Student: The target is a YbaB/EbfC DNA-binding family protein from Amycolatopsis.

Target sequence: MDTDPVRKIREFAALLARSKAALVQAEGELAGRHYTASARGGLVRAEVDHRGGLVGIHVDRAAVARSRGGELGAYIVEVVGQARREARAEYRRLIQAGVR

Starting minibinder sequence: SSELPLLLVLSFSALQSEAARERRADAKEIIRKQREKAKEKKDELGLSDEDFERFWNPYAAYILEFISDAPVGAGKVTADDDGNYTITAIRSAR

All structures and binding effects here are predicted by computation, and none is measured experimentally.

What happens when the binder receives F55H and I87A?

Tutor: Predicted binding is about the same. In the binder's second helix, Phe55 contacts target Ile9, Phe12 and Ala13, whereas histidine keeps only Phe12. In its second strand, Ala87 loses side-chain packing against target Ile57 but retains their backbone hydrogen bond. The starting binder remains the parent sequence.

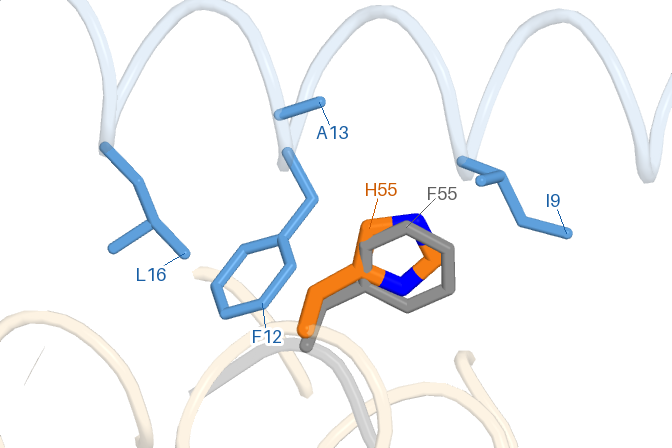
F55H is shown near target Ile9, Phe12 and Ala13, with the old side chain gray, the new one orange and target residues blue. In every panel, a dashed line is a polar contact in that particular model; the description keeps to bonds found in a majority of the models.

Student: What about A70S and Y85L?

Tutor: Neither a gain nor a loss is expected. Loop position 70 only grazes target Arg51 either way. On the second strand, leucine preserves tyrosine's contact with target Val64 and backbone bond to Val59, so the ring seems dispensable. Neither edit is kept.

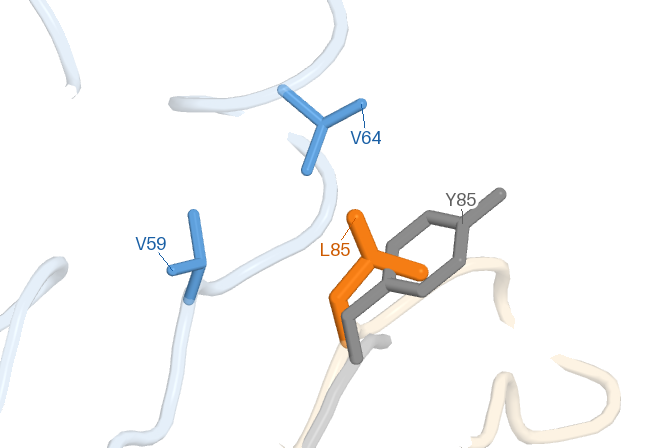
Y85L is shown with target Val59 and Val64.

Student: And F12W with Y59F?

Tutor: This design is predicted to boost binding. In the binder's first helix, Phe12 rests against target Leu54, while the larger tryptophan also covers Val55, Gly56 and Ile57. Binder Leu7 gains contacts with target Leu72, Gly73 and Ile76, though binder Leu4 and Tyr85 lose some packing. In the second helix, Phe59 keeps tyrosine's contacts with target Leu16, Ser19 and Lys20. Tryptophan's broad ring is the likelier cause, but the edits are not tested separately. Both enter the parent sequence.

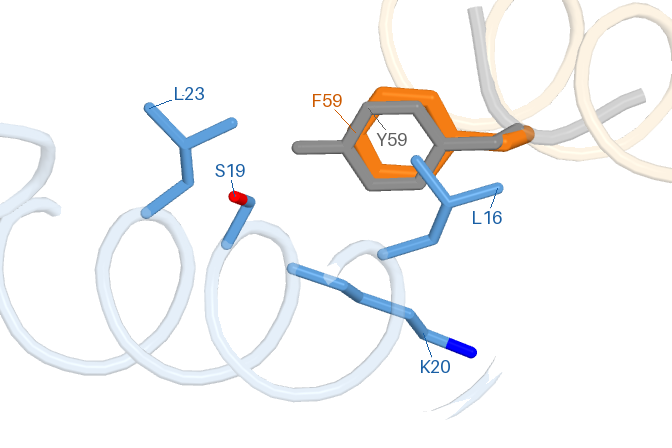
Y59F is shown with target Leu16, Ser19, Lys20 and Leu23.

Student: How do W12L and K33M fare?

Tutor: The predicted effect is negative, so both are dropped. Binder Leu12 merely brushes target Leu54 and Ile57, and binder Leu7 loses its new contacts. First-helix position 33 stays marginal to target Gln96, which points toward the missing ring as the cause.

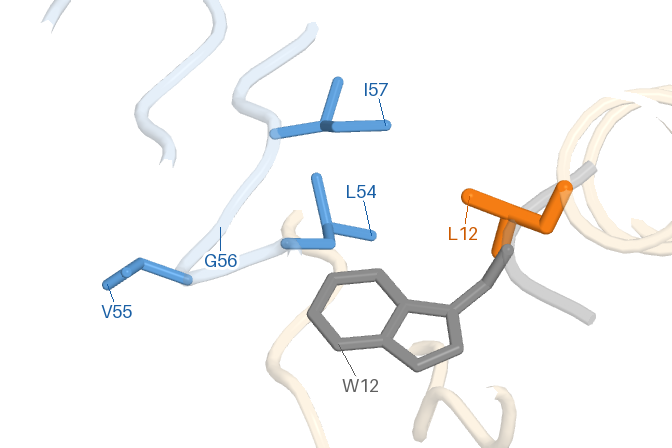
W12L is shown with target Leu54, Val55, Gly56 and Ile57.

Student: What do L4V and I87A do?

Tutor: Expected affinity hardly moves. Early in the first helix, Val4 keeps target Val64 but no longer reaches Val59. Binder Ala87 again retains only its backbone bond to target Ile57, against which binder Leu8 now settles, perhaps compensating. The parent sequence stands.

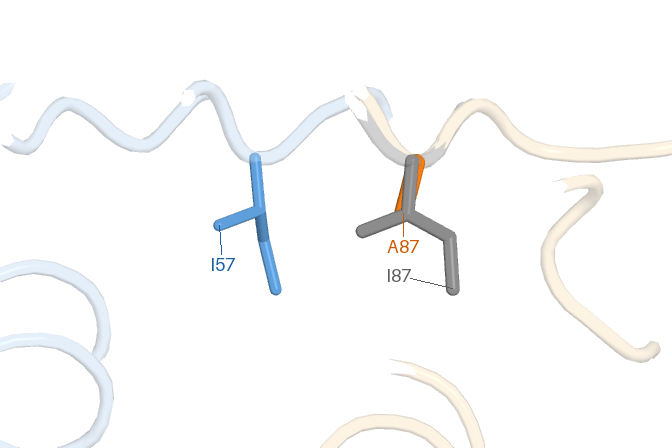
I87A is shown with target Ile57.

Student: Suppose the edits are L47F and F66L.

Tutor: The predicted effect is roughly neutral, and neither is kept. Loop residue 47 meets target Lys8, Ile9 and Phe12 with either side chain. In the second helix, Leu66 keeps target Val24 and Glu27, adds Leu23 and loses a backbone hydrogen bond to Arg51. Both sites seem to accept another hydrophobic shape.

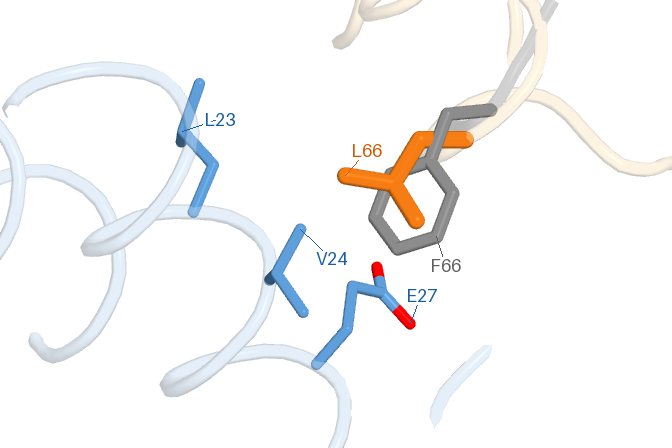
F66L is shown with target Leu23, Val24 and Glu27.

Student: What comes of L7W with W12T?

Tutor: This pair is expected to reduce affinity and is discarded. In the first helix, Trp7 holds target Ile76 but loses Leu72 and Gly73. The binder's small Thr12 reaches only target Leu54. Both designs that remove Trp12 fare worse, suggesting that its broad surface matters, although each carries a second edit.

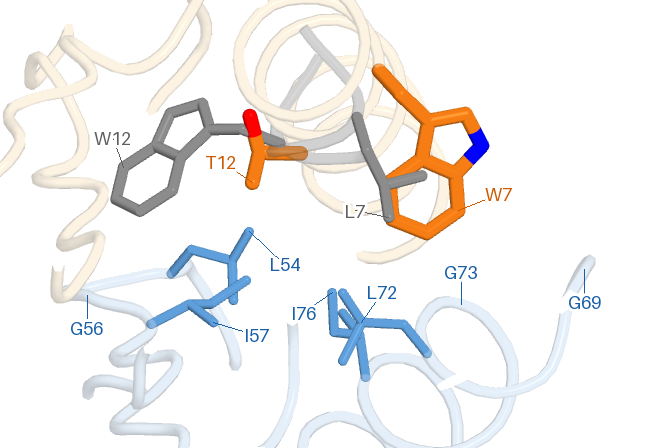
L7W and W12T are shown with target Leu54, Ile57, Leu72, Gly73 and Ile76.

Student: And L15K with E18M?

Tutor: They are predicted to diminish binding, so the parent sequence stays. In the first helix, Met18 cannot form glutamate's salt bridge to target Arg84. Binder Lys15 keeps leucine's contact with target Val80 and backbone bond to Arg84, and adds Val77. However, it brings positive charge to a hydrophobic patch near that arginine. Either edit could be responsible.

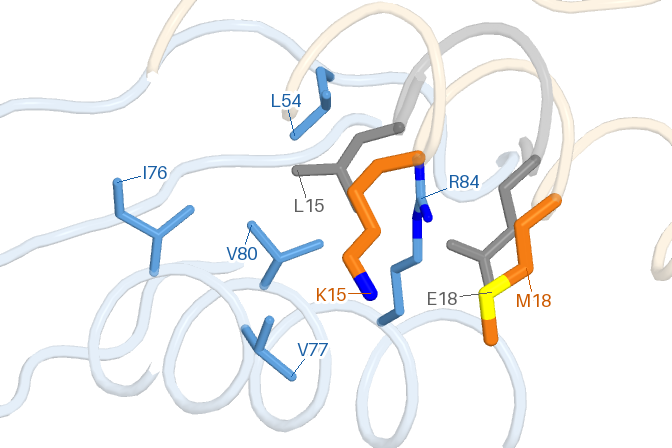
L15K and E18M are shown with target Val77, Val80 and Arg84.

Student: How does the second helix respond to F55Q and F66H?

Tutor: Binding is predicted to stay similar. Binder Gln55 keeps target Ile9 and Phe12 but loses Ala13. Binder His66 gives up target Val24, Glu27 and Arg51 without finding a lasting partner, while binder Tyr62 picks up Val24. Neither phenylalanine appears essential, though both stay in the parent sequence.

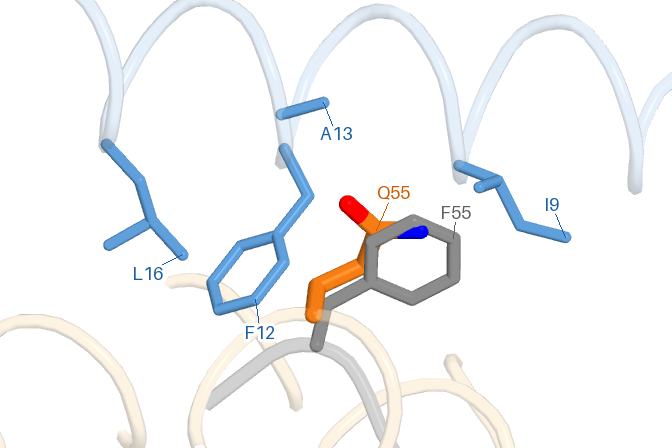
F55Q is shown with target Ile9, Phe12, Ala13 and Leu16.

Student: What about L4M and A38V, both in the first helix?

Tutor: No clear change in affinity is expected. Met4 adds target Leu72 to Val59 and Val64, and Val38 extends from target Phe12 to Leu15 and Leu16. Other contacts shift, with binder Lys41 and Trp56 losing packing on that same patch, which may offset the gains. The edits are not retained.

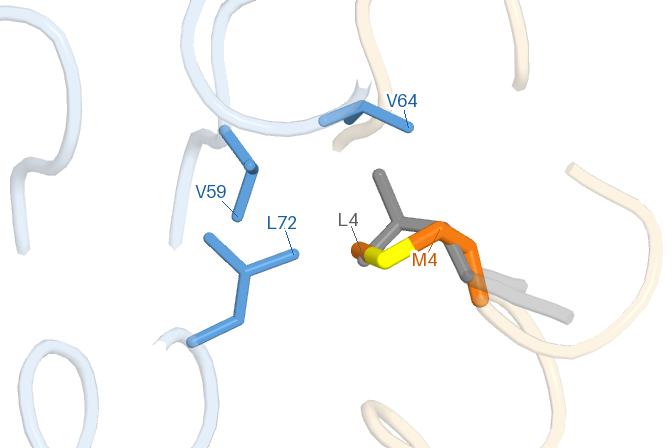
L4M is shown with target Val59, Val64 and Leu72.

Student: What follows from L7V and D82Q?

Tutor: Modelled binding is little altered, and the parent sequence remains. Binder Val7 trades target Leu72, Gly73 and Ile76 for Gly69, and loop residue 82 loses its backbone hydrogen bond to target Arg61. This suggests that lost Leu7 contacts alone do not explain the earlier setbacks.

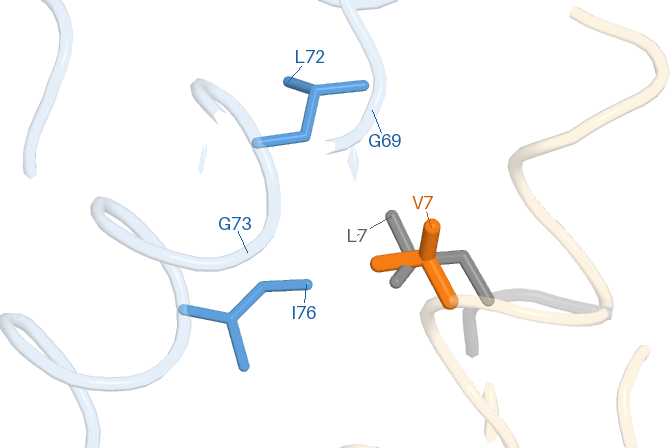
L7V is shown with target Gly69, Leu72, Gly73 and Ile76.

Student: How about A19Q with F66W?

Tutor: The predicted effect is about neutral. Where first-helix Ala19 makes scant contact, glutamine lies against target Gly52, Gly53 and Arg84 and hydrogen-bonds to the Arg51 backbone. Binder Trp66 adds target Leu23. But binder Gln16 loses its hold on target Leu54, and binder Glu18 its salt bridge, so gains and losses may cancel. Neither edit is adopted.

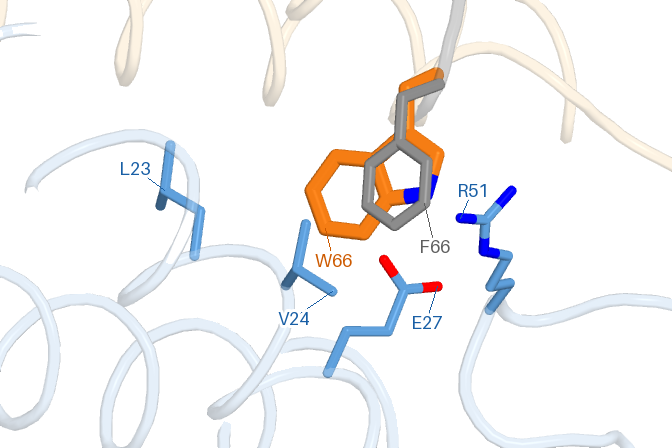
F66W is shown with target Leu23, Val24, Glu27 and Arg51.

Student: And A38F with Y62E?

Tutor: Expected affinity is much the same, leaving the parent sequence in place. Binder Phe38 reaches beyond target Phe12 to Leu15, Leu16 and Ser19. Second-helix Glu62 replaces tyrosine's packing against target Lys20 with a salt bridge. As with Val38, binder Lys41 and Trp56 lose contacts, hinting that neighbours compete for this surface. Binder Glu18 also loses its salt bridge.

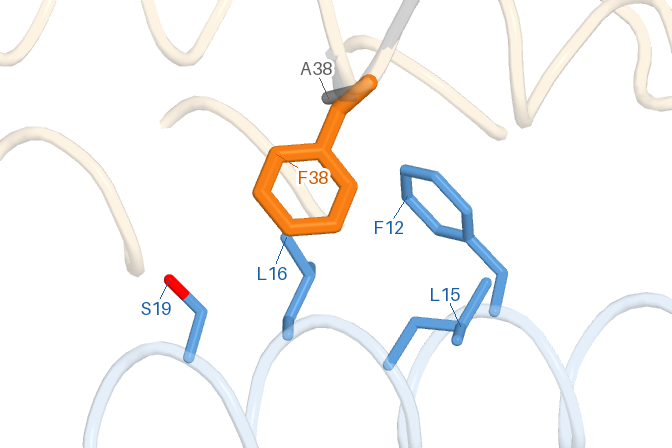
A38F is shown with target Phe12, Leu15, Leu16 and Ser19.

Student: What do L4K and D69N do?

Tutor: They are predicted to diminish binding and are dropped. Binder Leu4 nestles against target Val59 and Val64, whereas lysine only skims Val64, and binder Leu7 loses its packing too. Loop residue 69 loses its backbone bond to target Arg51. Since valine and methionine are tolerated at position 4, a charge beside these valines is a plausible cause, though D69N may contribute.

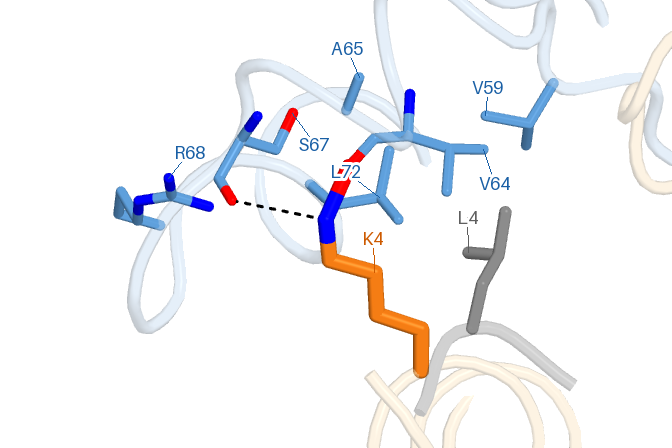
L4K is shown with target Val59, Val64, Arg68 and Leu72.

Student: What happens with D26Y and G46W?

Tutor: Little change in binding is predicted. First-helix Tyr26 gives up aspartate's salt bridge to target Arg88 and only brushes Arg92. In the loop, Gly46 has no stable partner, and tryptophan scarcely reaches target Lys8. That salt bridge seems dispensable here, but neither edit carries forward.

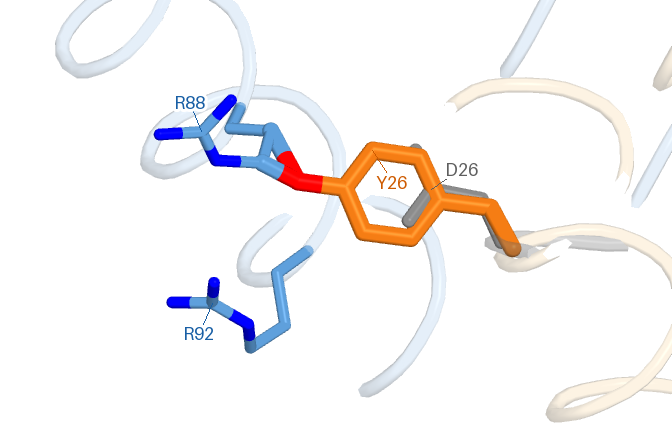
D26Y is shown with target Arg88 and Arg92.

Student: And I67V with A70G?

Tutor: This design is expected to enhance affinity. Second-helix Ile67 only grazes target Arg51 and Tyr91, while valine sits against Leu23 and hydrogen-bonds through its backbone to Arg51. Loop residue 70 loses its faint contact with that arginine, and binder Asp69 loses its backbone bond to it. Binder Arg23 is also no longer close to target Arg51. The smaller residues may let this region settle with less charge repulsion, though neither can be credited alone. Both join the parent sequence.

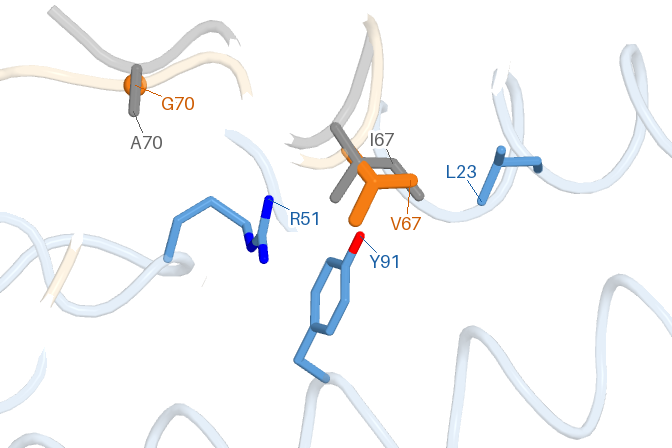
I67V and A70G are shown with target Leu23, Arg51 and Tyr91.

Student: What about K37D and T88Y?

Tutor: Predicted affinity stays about level. First-helix Lys37 lies along target Arg100 and bonds to its backbone, while the shorter aspartate hardly reaches it. Second-strand Tyr88 makes firmer contact with target Gly56 than threonine does, and binder Leu4 loses target Val59. These shifts may balance, and neither edit is kept.

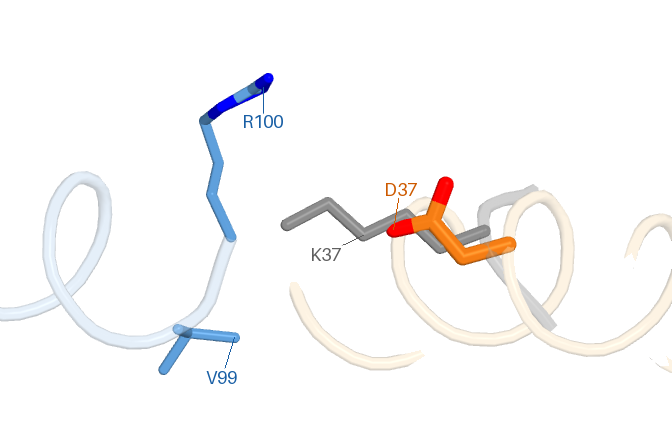
K37D is shown with target Val99 and Arg100.

Student: Which design is best overall?

Tutor: The one carrying F12W, Y59F, I67V and A70G. It is predicted to bind better than the start, and its interface is modelled with confidence.

Final sequence: SSELPLLLVLSWSALQSEAARERRADAKEIIRKQREKAKEKKDELGLSDEDFERFWNPFAAYILEFVSDGPVGAGKVTADDDGNYTITAIRSAR

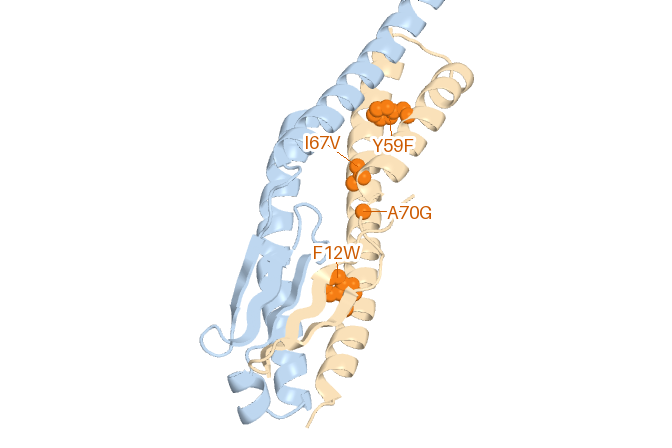
The final complex is shown with the target pale blue, the binder pale orange and the side chains changed by F12W, Y59F, I67V and A70G as orange spheres.

Student: So what does this target want from a binder?

Tutor: The predictions favor a broad aromatic residue at binder position 12, over target Leu54 to Gly56, and a hydrophobic one at position 4, beside target Val64. They favor hydrophobic Leu15 and acidic Glu18 on the binder, facing target Val80 and Arg84, and the small pair Val67 and Gly70, with the valine meeting target Leu23 and Arg51. All of this is inferred from paired edits.

Binder positions 38, 47, 55, 59 and 66 cover the target helix from Ile9 to Glu27 with nonpolar side chains, and several tolerate substitution. Binder positions 85, 87 and 89 pair with the target strand through their backbones, with latitude in the side chains at 85 and 87.

The predictions argue against shrinking Trp12, or introducing lysine at 4 or 15 in the combinations tried. Extra bulk at 38 or 66 adds contacts without a clear predicted benefit.